The target is a DUF2794 domain-containing protein from Brevundimonas.

Target sequence: MSLDTSPDRPLAGPVFFDRRELDLVLRVYGRMVAQGEWRDYSVAGHKDFAEFAVFRRSGDAPLYRIEKRPALQAKQGQWAVIGEGGQILRRGRDLAQALRVFDARKFNVVE

Starting binder, a nanobody numbered sequentially along its chain: QVQLQESGGGLVQAGGSLRLSCAVSGITISEYLMYWYRQAPGKQRELVAIITSDGLPFYADSAKGRFTISRDNTKNTVYLQMDNLKPEDTAVYYCNAQRFLARYWGQGTQVTVSS

All structures here, and the effect of every edit, are inferred from computed predictions and have not been measured.

The first variant changes S to D at position 53, in the binder's CDR2, where the serine only grazes target D23. Against the starting design, predicted binding is weaker. No reliable pose emerges, but a second carboxylate beside target D23 would plausibly repel it. The serine stays.

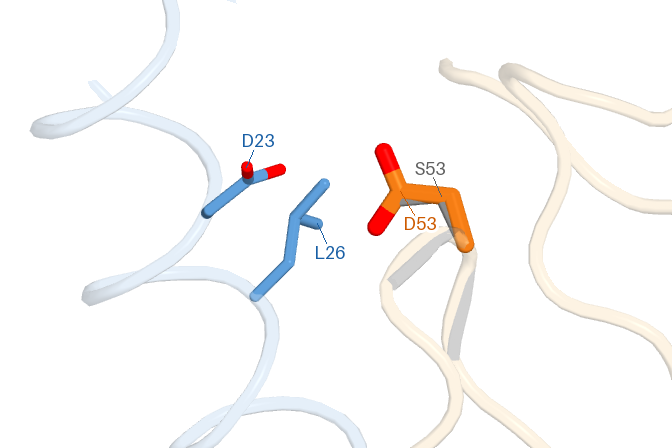
S to D at position 53, overlaid on the earlier pose, with the old side chain gray, the new one orange, and target D23 and L26 blue. Dashes in these pictures mark polar contacts in a single prediction; the text counts only contacts that most of the models share.

Two CDR3 edits come together: F to I at position 100 and R to T at position 103. Binder F100 has a backbone hydrogen bond with target Y41 and rests on V43, while binder R103 bonds to the target's R39 backbone and forms a salt bridge with D40. The variant is thought to leave this binder less able to bind the target, and it is dropped. Its placement is uncertain, though threonine's inability to pair charges with target D40 may contribute.

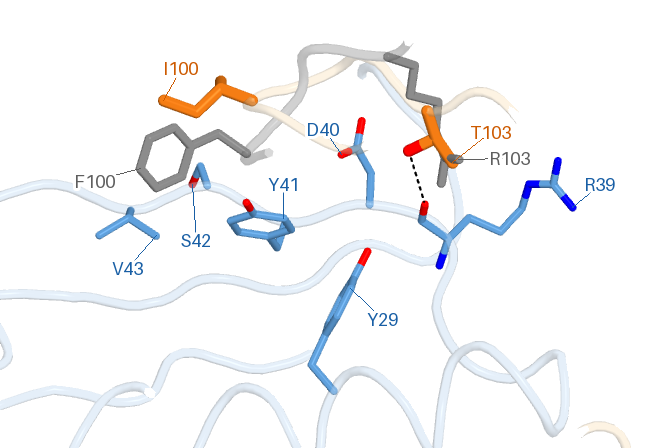
F to I at position 100 and R to T at position 103, near target R39, D40, Y41 and V43.

This variant changes L to I at position 56 in CDR2 and L to Y at position 101 in CDR3. The first leucine lies against target R27, and the second just brushes target Y41. Carrying both edits, the binder is predicted to underperform the best design so far, so neither is kept. With no dependable structure, the contacts cannot say whether the shifted branch or the added ring is responsible.

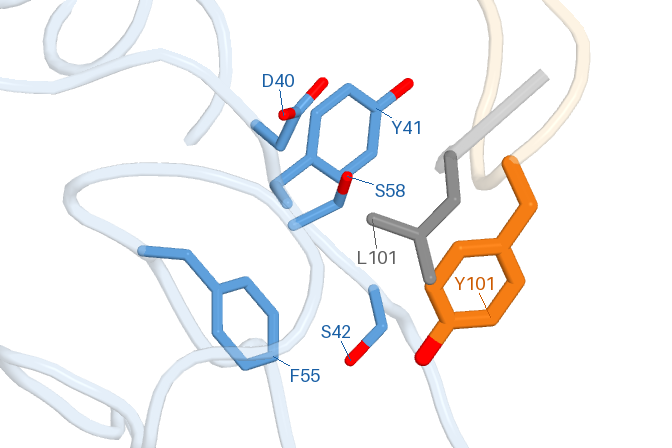
L to Y at position 101, overlaid on the earlier pose, near target D40, Y41, S42 and F55.

The edits here are Y to R at position 35 in CDR1 and D to N at position 54 in CDR2. Binder Y35 lightly touches target Y29 and V33. Binder D54 forms a salt bridge with target R27 while sitting against the like-charged target D23. Compared with the best design so far, modelled binding is weaker, and the pair is set aside. The pose is unresolved. Asparagine would remove the repulsion but also the salt bridge, and arginine would bring a charge near a largely nonpolar patch, so either could be costly.

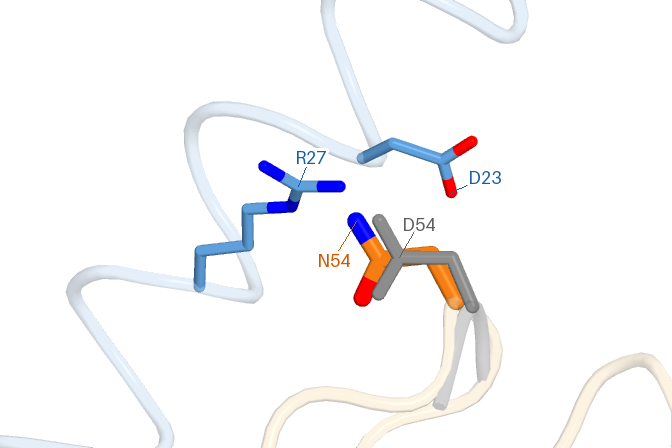
D to N at position 54, overlaid on the earlier pose, beside target D23 and R27.

A single edit changes F to S at position 58 in CDR2, where the ring lies across R27, G30 and R31 of a target helix. This variant is expected to leave the binder less able to bind, so the phenylalanine stays. No trustworthy complex is predicted. Glycine leaves a hollow on a helix face, and serine is probably too small and polar to cover the one at target G30.

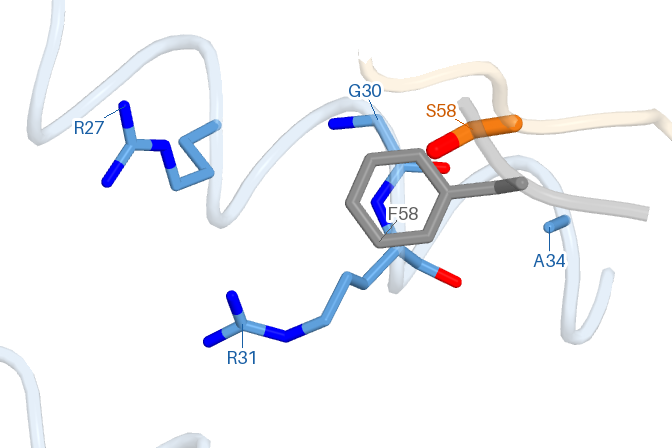
F to S at position 58, with target R27, G30, R31 and A34.

In CDR3, a variant changes Q to H at position 98 and F to S at position 100. Binder Q98 hydrogen-bonds to target D40 and leans on Y41, and binder F100 has its backbone bond with target Y41 and its contact with V43. With these edits the binder is predicted to far outperform the best design so far, and both are carried forward.

Binder H98 now sits against both target Y29 and Y41. Binder S100 keeps the backbone bond with target Y41, rests against that residue, and adds a hydrogen bond to the target's V43 backbone. A small hydroxyl side chain may suit the exposed backbone of this strand, while a flat imidazole suits the tyrosines. Neither edit is tested alone, so the credit belongs to the pair.

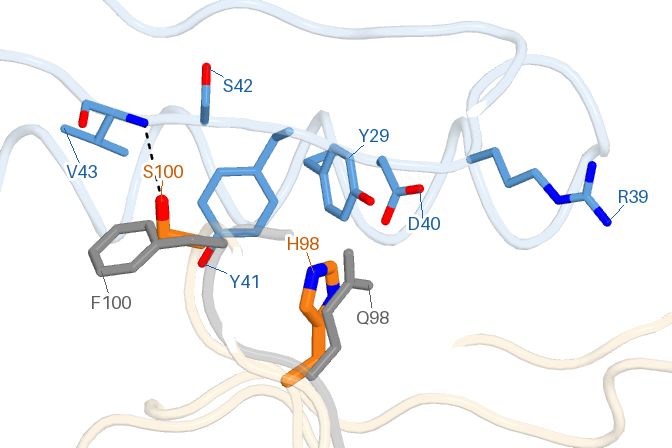
Q to H at position 98 and F to S at position 100, with target Y29, D40, Y41 and V43.

The next edits are S to N at position 100 and R to D at position 103. The serine bonds with target Y41 and V43, and the arginine with target R39 and D40. Against the best design so far, predicted binding is much weaker, and both are discarded. There is no credible pose to inspect. Aspartate likely turns an attraction to target D40 into repulsion, and asparagine may not fit where serine does.

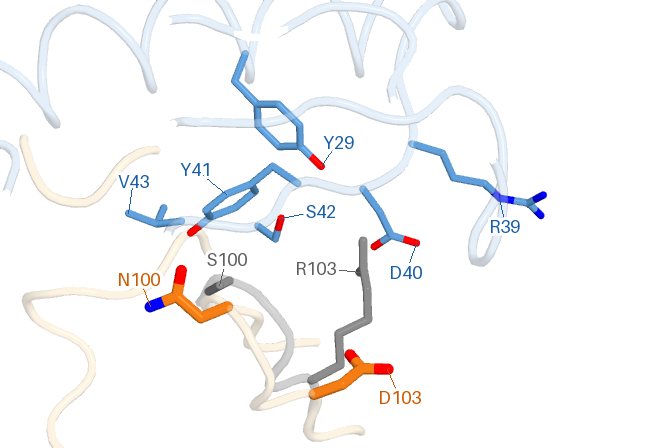
S to N at position 100 and R to D at position 103, overlaid on the earlier pose, along target R39 to V43.

Another variant changes L to N at position 56 and R to G at position 99. Binder L56 rests on target R27, while binder R99, in CDR3, only skims target Y41. The variant is thought to leave the binder far less able to bind, and it is not kept. Its binding geometry is unclear. Asparagine may cover the nonpolar stem of target R27 poorly, and glycine may loosen the loop between binder H98 and S100.

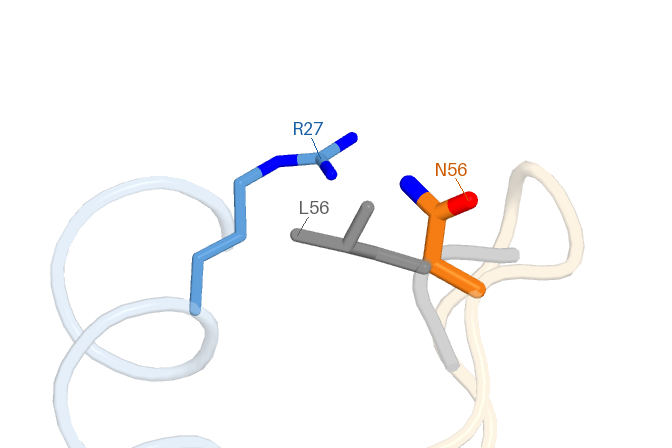
L to N at position 56, beside target R27.

The edit D to S at position 54 replaces the aspartate that pairs with target R27 and lies close to the negative charge of target D23. The binder carrying it is predicted to underperform the best design so far, so the aspartate remains. Binder S54 hydrogen-bonds to target D23, but the salt bridge is gone. That bridge seems to be worth more than relief from the like charge, which also fits the earlier variant with asparagine here.

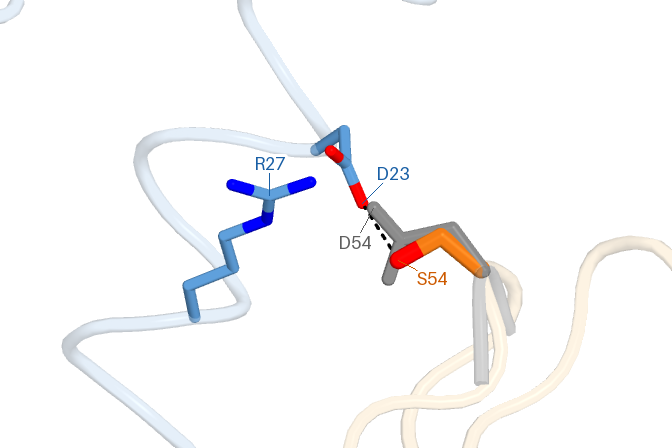
D to S at position 54, with target D23 and R27.

This variant changes F to Y at position 58 and S to T at position 100. The phenylalanine covers target R27, G30 and R31, and the serine bonds with target Y41 and V43. Relative to the best design so far, computed binding is much weaker, and neither edit stays. The binder cannot be placed with confidence. The edits add only a hydroxyl and a methyl, which suggests that at least one site has little tolerance for an extra group.

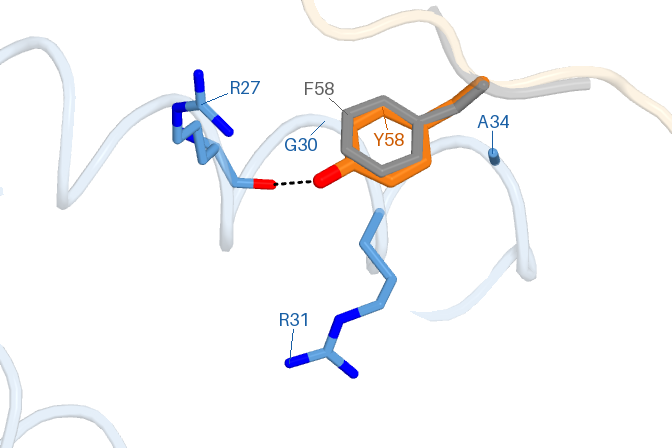
F to Y at position 58, with target R27, G30, R31 and A34.

Within CDR2, a variant changes T to W at position 52 and F to N at position 58. Binder T52 makes glancing contact with target L26 and R27, next to where binder F58 lies on the helix. These edits are expected to leave the binder far less able to bind, and they are dropped. No firm pose is available. Tryptophan may be too bulky so close to the helix, and asparagine gives up the broad surface of the ring.

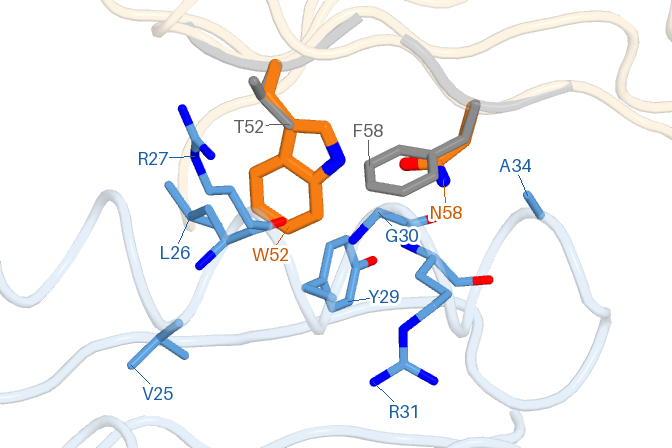
T to W at position 52 and F to N at position 58, overlaid on the earlier pose, near target L26, R27, G30 and R31.

The edit L to E at position 56 replaces the leucine resting on target R27. With it, the binder is predicted to fall far short of the best design so far, and the leucine is retained. Glutamate beside arginine might suggest a salt bridge, but no reliable structure supports one. The position probably needs leucine's nonpolar shape, consistent with the isoleucine and asparagine variants. Another acid near binder D54 and target D23 may also be unfavorable.

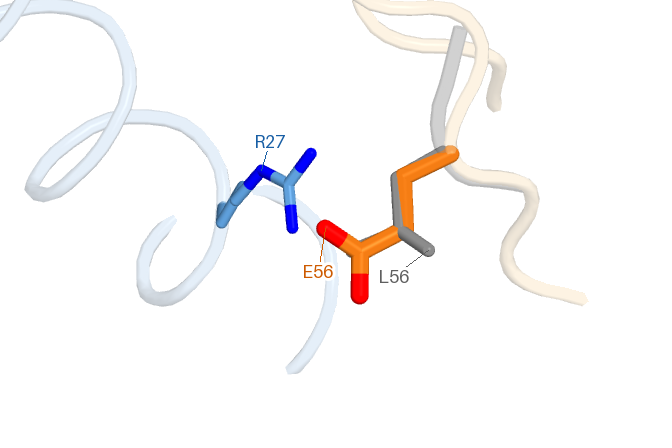
L to E at position 56, overlaid on the earlier pose, beside target R27.

Here the edits are S to Y at position 53 and F to Y at position 58. The serine scarcely reaches target D23, and the phenylalanine spans target R27, G30 and R31. Against the best design so far, predicted binding is much weaker, so the pair is set aside.

Binder Y53 lies against target R19 and L26, and binder Y58 keeps the ring contacts while adding a hydrogen bond to the target's R27 backbone. Elsewhere, binder I50 loses contact with target A34, and binder S100 no longer nestles against target Y41. The binder may have shifted to accommodate the tyrosines, but the contacts do not readily explain so large a drop.

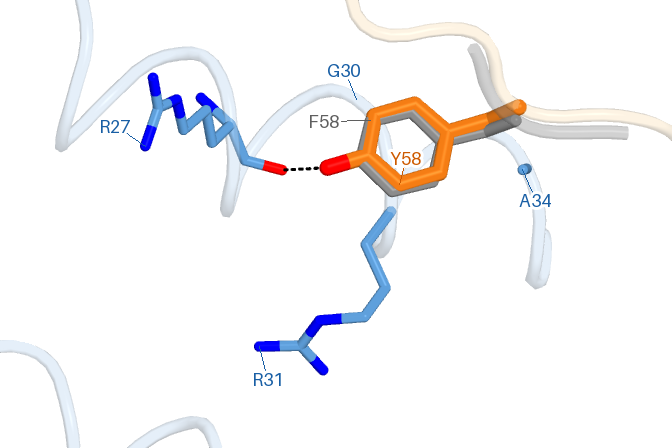
F to Y at position 58, alongside target R27, G30, R31 and A34.

A variant changes F to L at position 58 and R to Y at position 103. The phenylalanine sits over target G30 and its helix neighbors, and the arginine engages the target's R39 backbone and D40. The variant is thought to leave the binder far less able to bind, and it is discarded. Its pose is indeterminate. Leucine lacks a flat face and tyrosine lacks a positive charge, so the helix and strand contacts could both suffer.

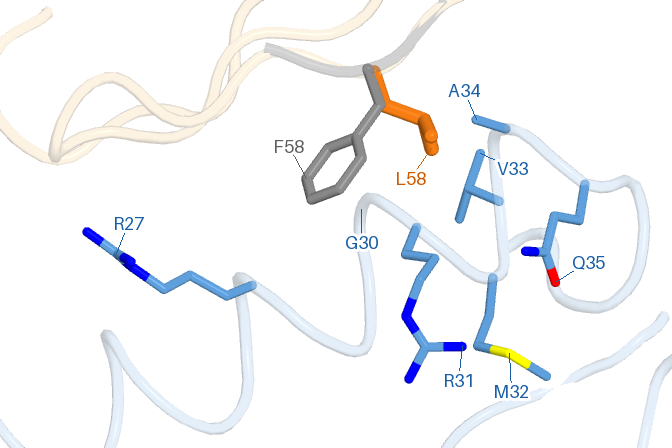
F to L at position 58, overlaid on the earlier pose, near target R27, G30, R31 and A34.

The edit T to V at position 52 swaps a hydroxyl for a methyl on a residue that grazes target L26 and R27. The binder carrying it is predicted to outperform the best design so far, and the valine is carried forward. Binder V52 lightly touches target L26, R27 and G30. Binder D54 gains contact with target R27, while binder I50 loses its contacts with target V33 and A34. These mixed changes give no clear explanation, though a nonpolar group of similar size plausibly suits the surroundings of target L26.

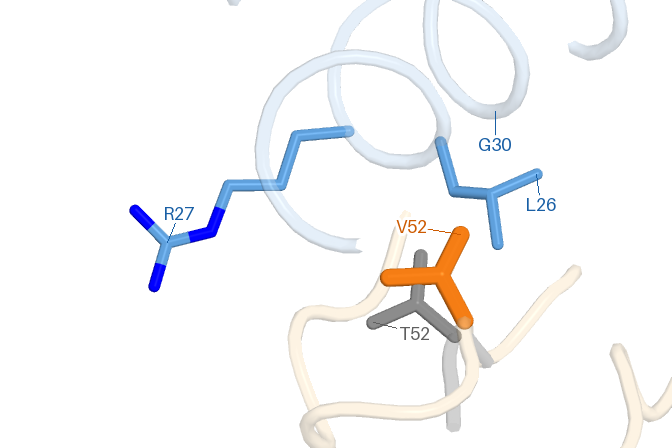
T to V at position 52, with target L26, R27 and G30.

This variant changes S to F at position 53 and L to R at position 101. In the best design so far, the serine hydrogen-bonds to target D23 and the leucine only brushes target Y41. Against that design, modelled binding is stronger, and both edits are kept.

Binder F53 lies against target R19 and L26 and has a backbone hydrogen bond with R19. Binder R101 forms a salt bridge with target D40 and a backbone-to-backbone bond with target Y41, runs along target S42 and F55, and bonds to the target's S58 backbone. Meanwhile binder R103 gives up its salt bridge with target D40, and binder D54 loses its close packing against target R27 but keeps their charge pairing. Wider coverage of both helix and strand probably outweighs these losses, although neither edit can be credited alone.

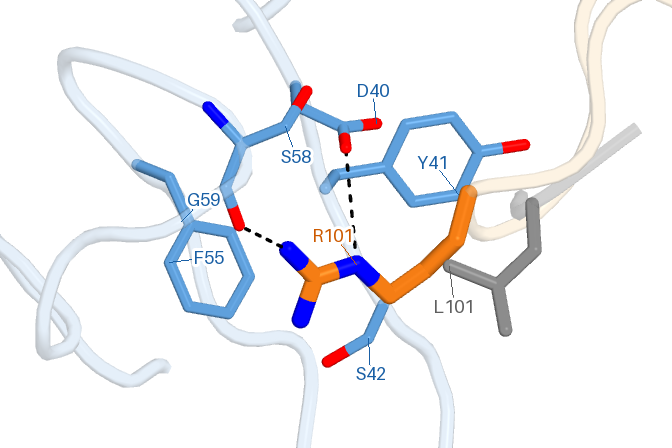
L to R at position 101, with target D40, Y41, S42, F55 and S58.

Two CDR2 edits come together: F to E at position 53 and F to M at position 58. The first ring contacts target R19 and L26, and the second target R27, G30 and R31. The variant is expected to leave the binder far less able to bind, so both rings stay. No convincing pose results. Glutamate may be repelled by target D23, as suspected for aspartate here, and flexible methionine may be a poor substitute for a rigid ring.

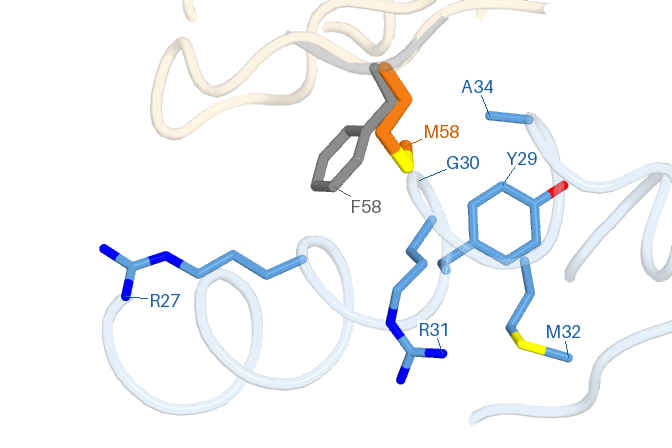
F to M at position 58, overlaid on the earlier pose, near target R27, G30, R31 and A34.

The best design overall carries T to V at position 52, S to F at position 53, Q to H at position 98, F to S at position 100 and L to R at position 101. It is predicted to bind far better than the starting design, with a confidently modelled interface.

Final sequence: QVQLQESGGGLVQAGGSLRLSCAVSGITISEYLMYWYRQAPGKQRELVAIIVFDGLPFYADSAKGRFTISRDNTKNTVYLQMDNLKPEDTAVYYCNAHRSRARYWGQGTQVTVSS

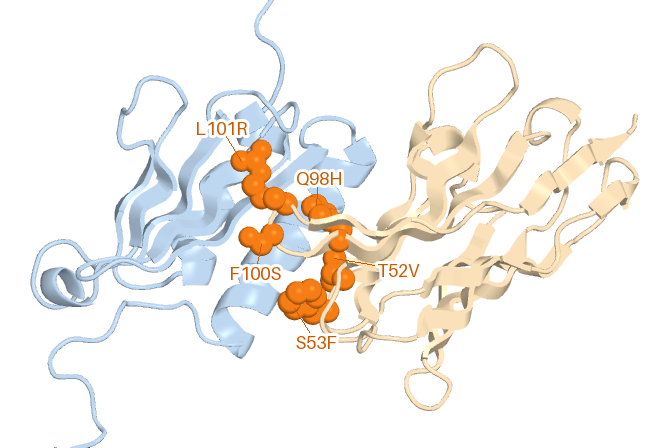
The whole final complex, with the target pale blue, the binder pale orange, and side chains that differ from the start as orange spheres.

The predictions favor a binder that covers the target's helix with mostly nonpolar side chains and meets its strand with hydrogen bonds and positive charge. On the helix, that means binder F58 over target G30, L56 against target R27, a compact V52 by target L26, and F53 against target R19 and L26, with D54 supplying a salt bridge to target R27. Binder L33, L47 and I50 extend this surface, though they are never varied.

Along the strand, the favored combination is binder H98 against target Y29 and Y41, a small S100 bonding with target Y41 and V43, R101 pairing with target D40, and R103 reaching the target's R39 backbone.

The predictions disfavor acids at binder positions 53 and 56, and trading the salt bridge at position 54 for a hydrogen bond. Every variant that replaces binder F58 fares worse, even with tyrosine, although only serine is tested alone. On the less direct evidence of paired edits, they also disfavor a bulky residue at position 52, anything larger than serine at position 100, and losing the arginine at position 103.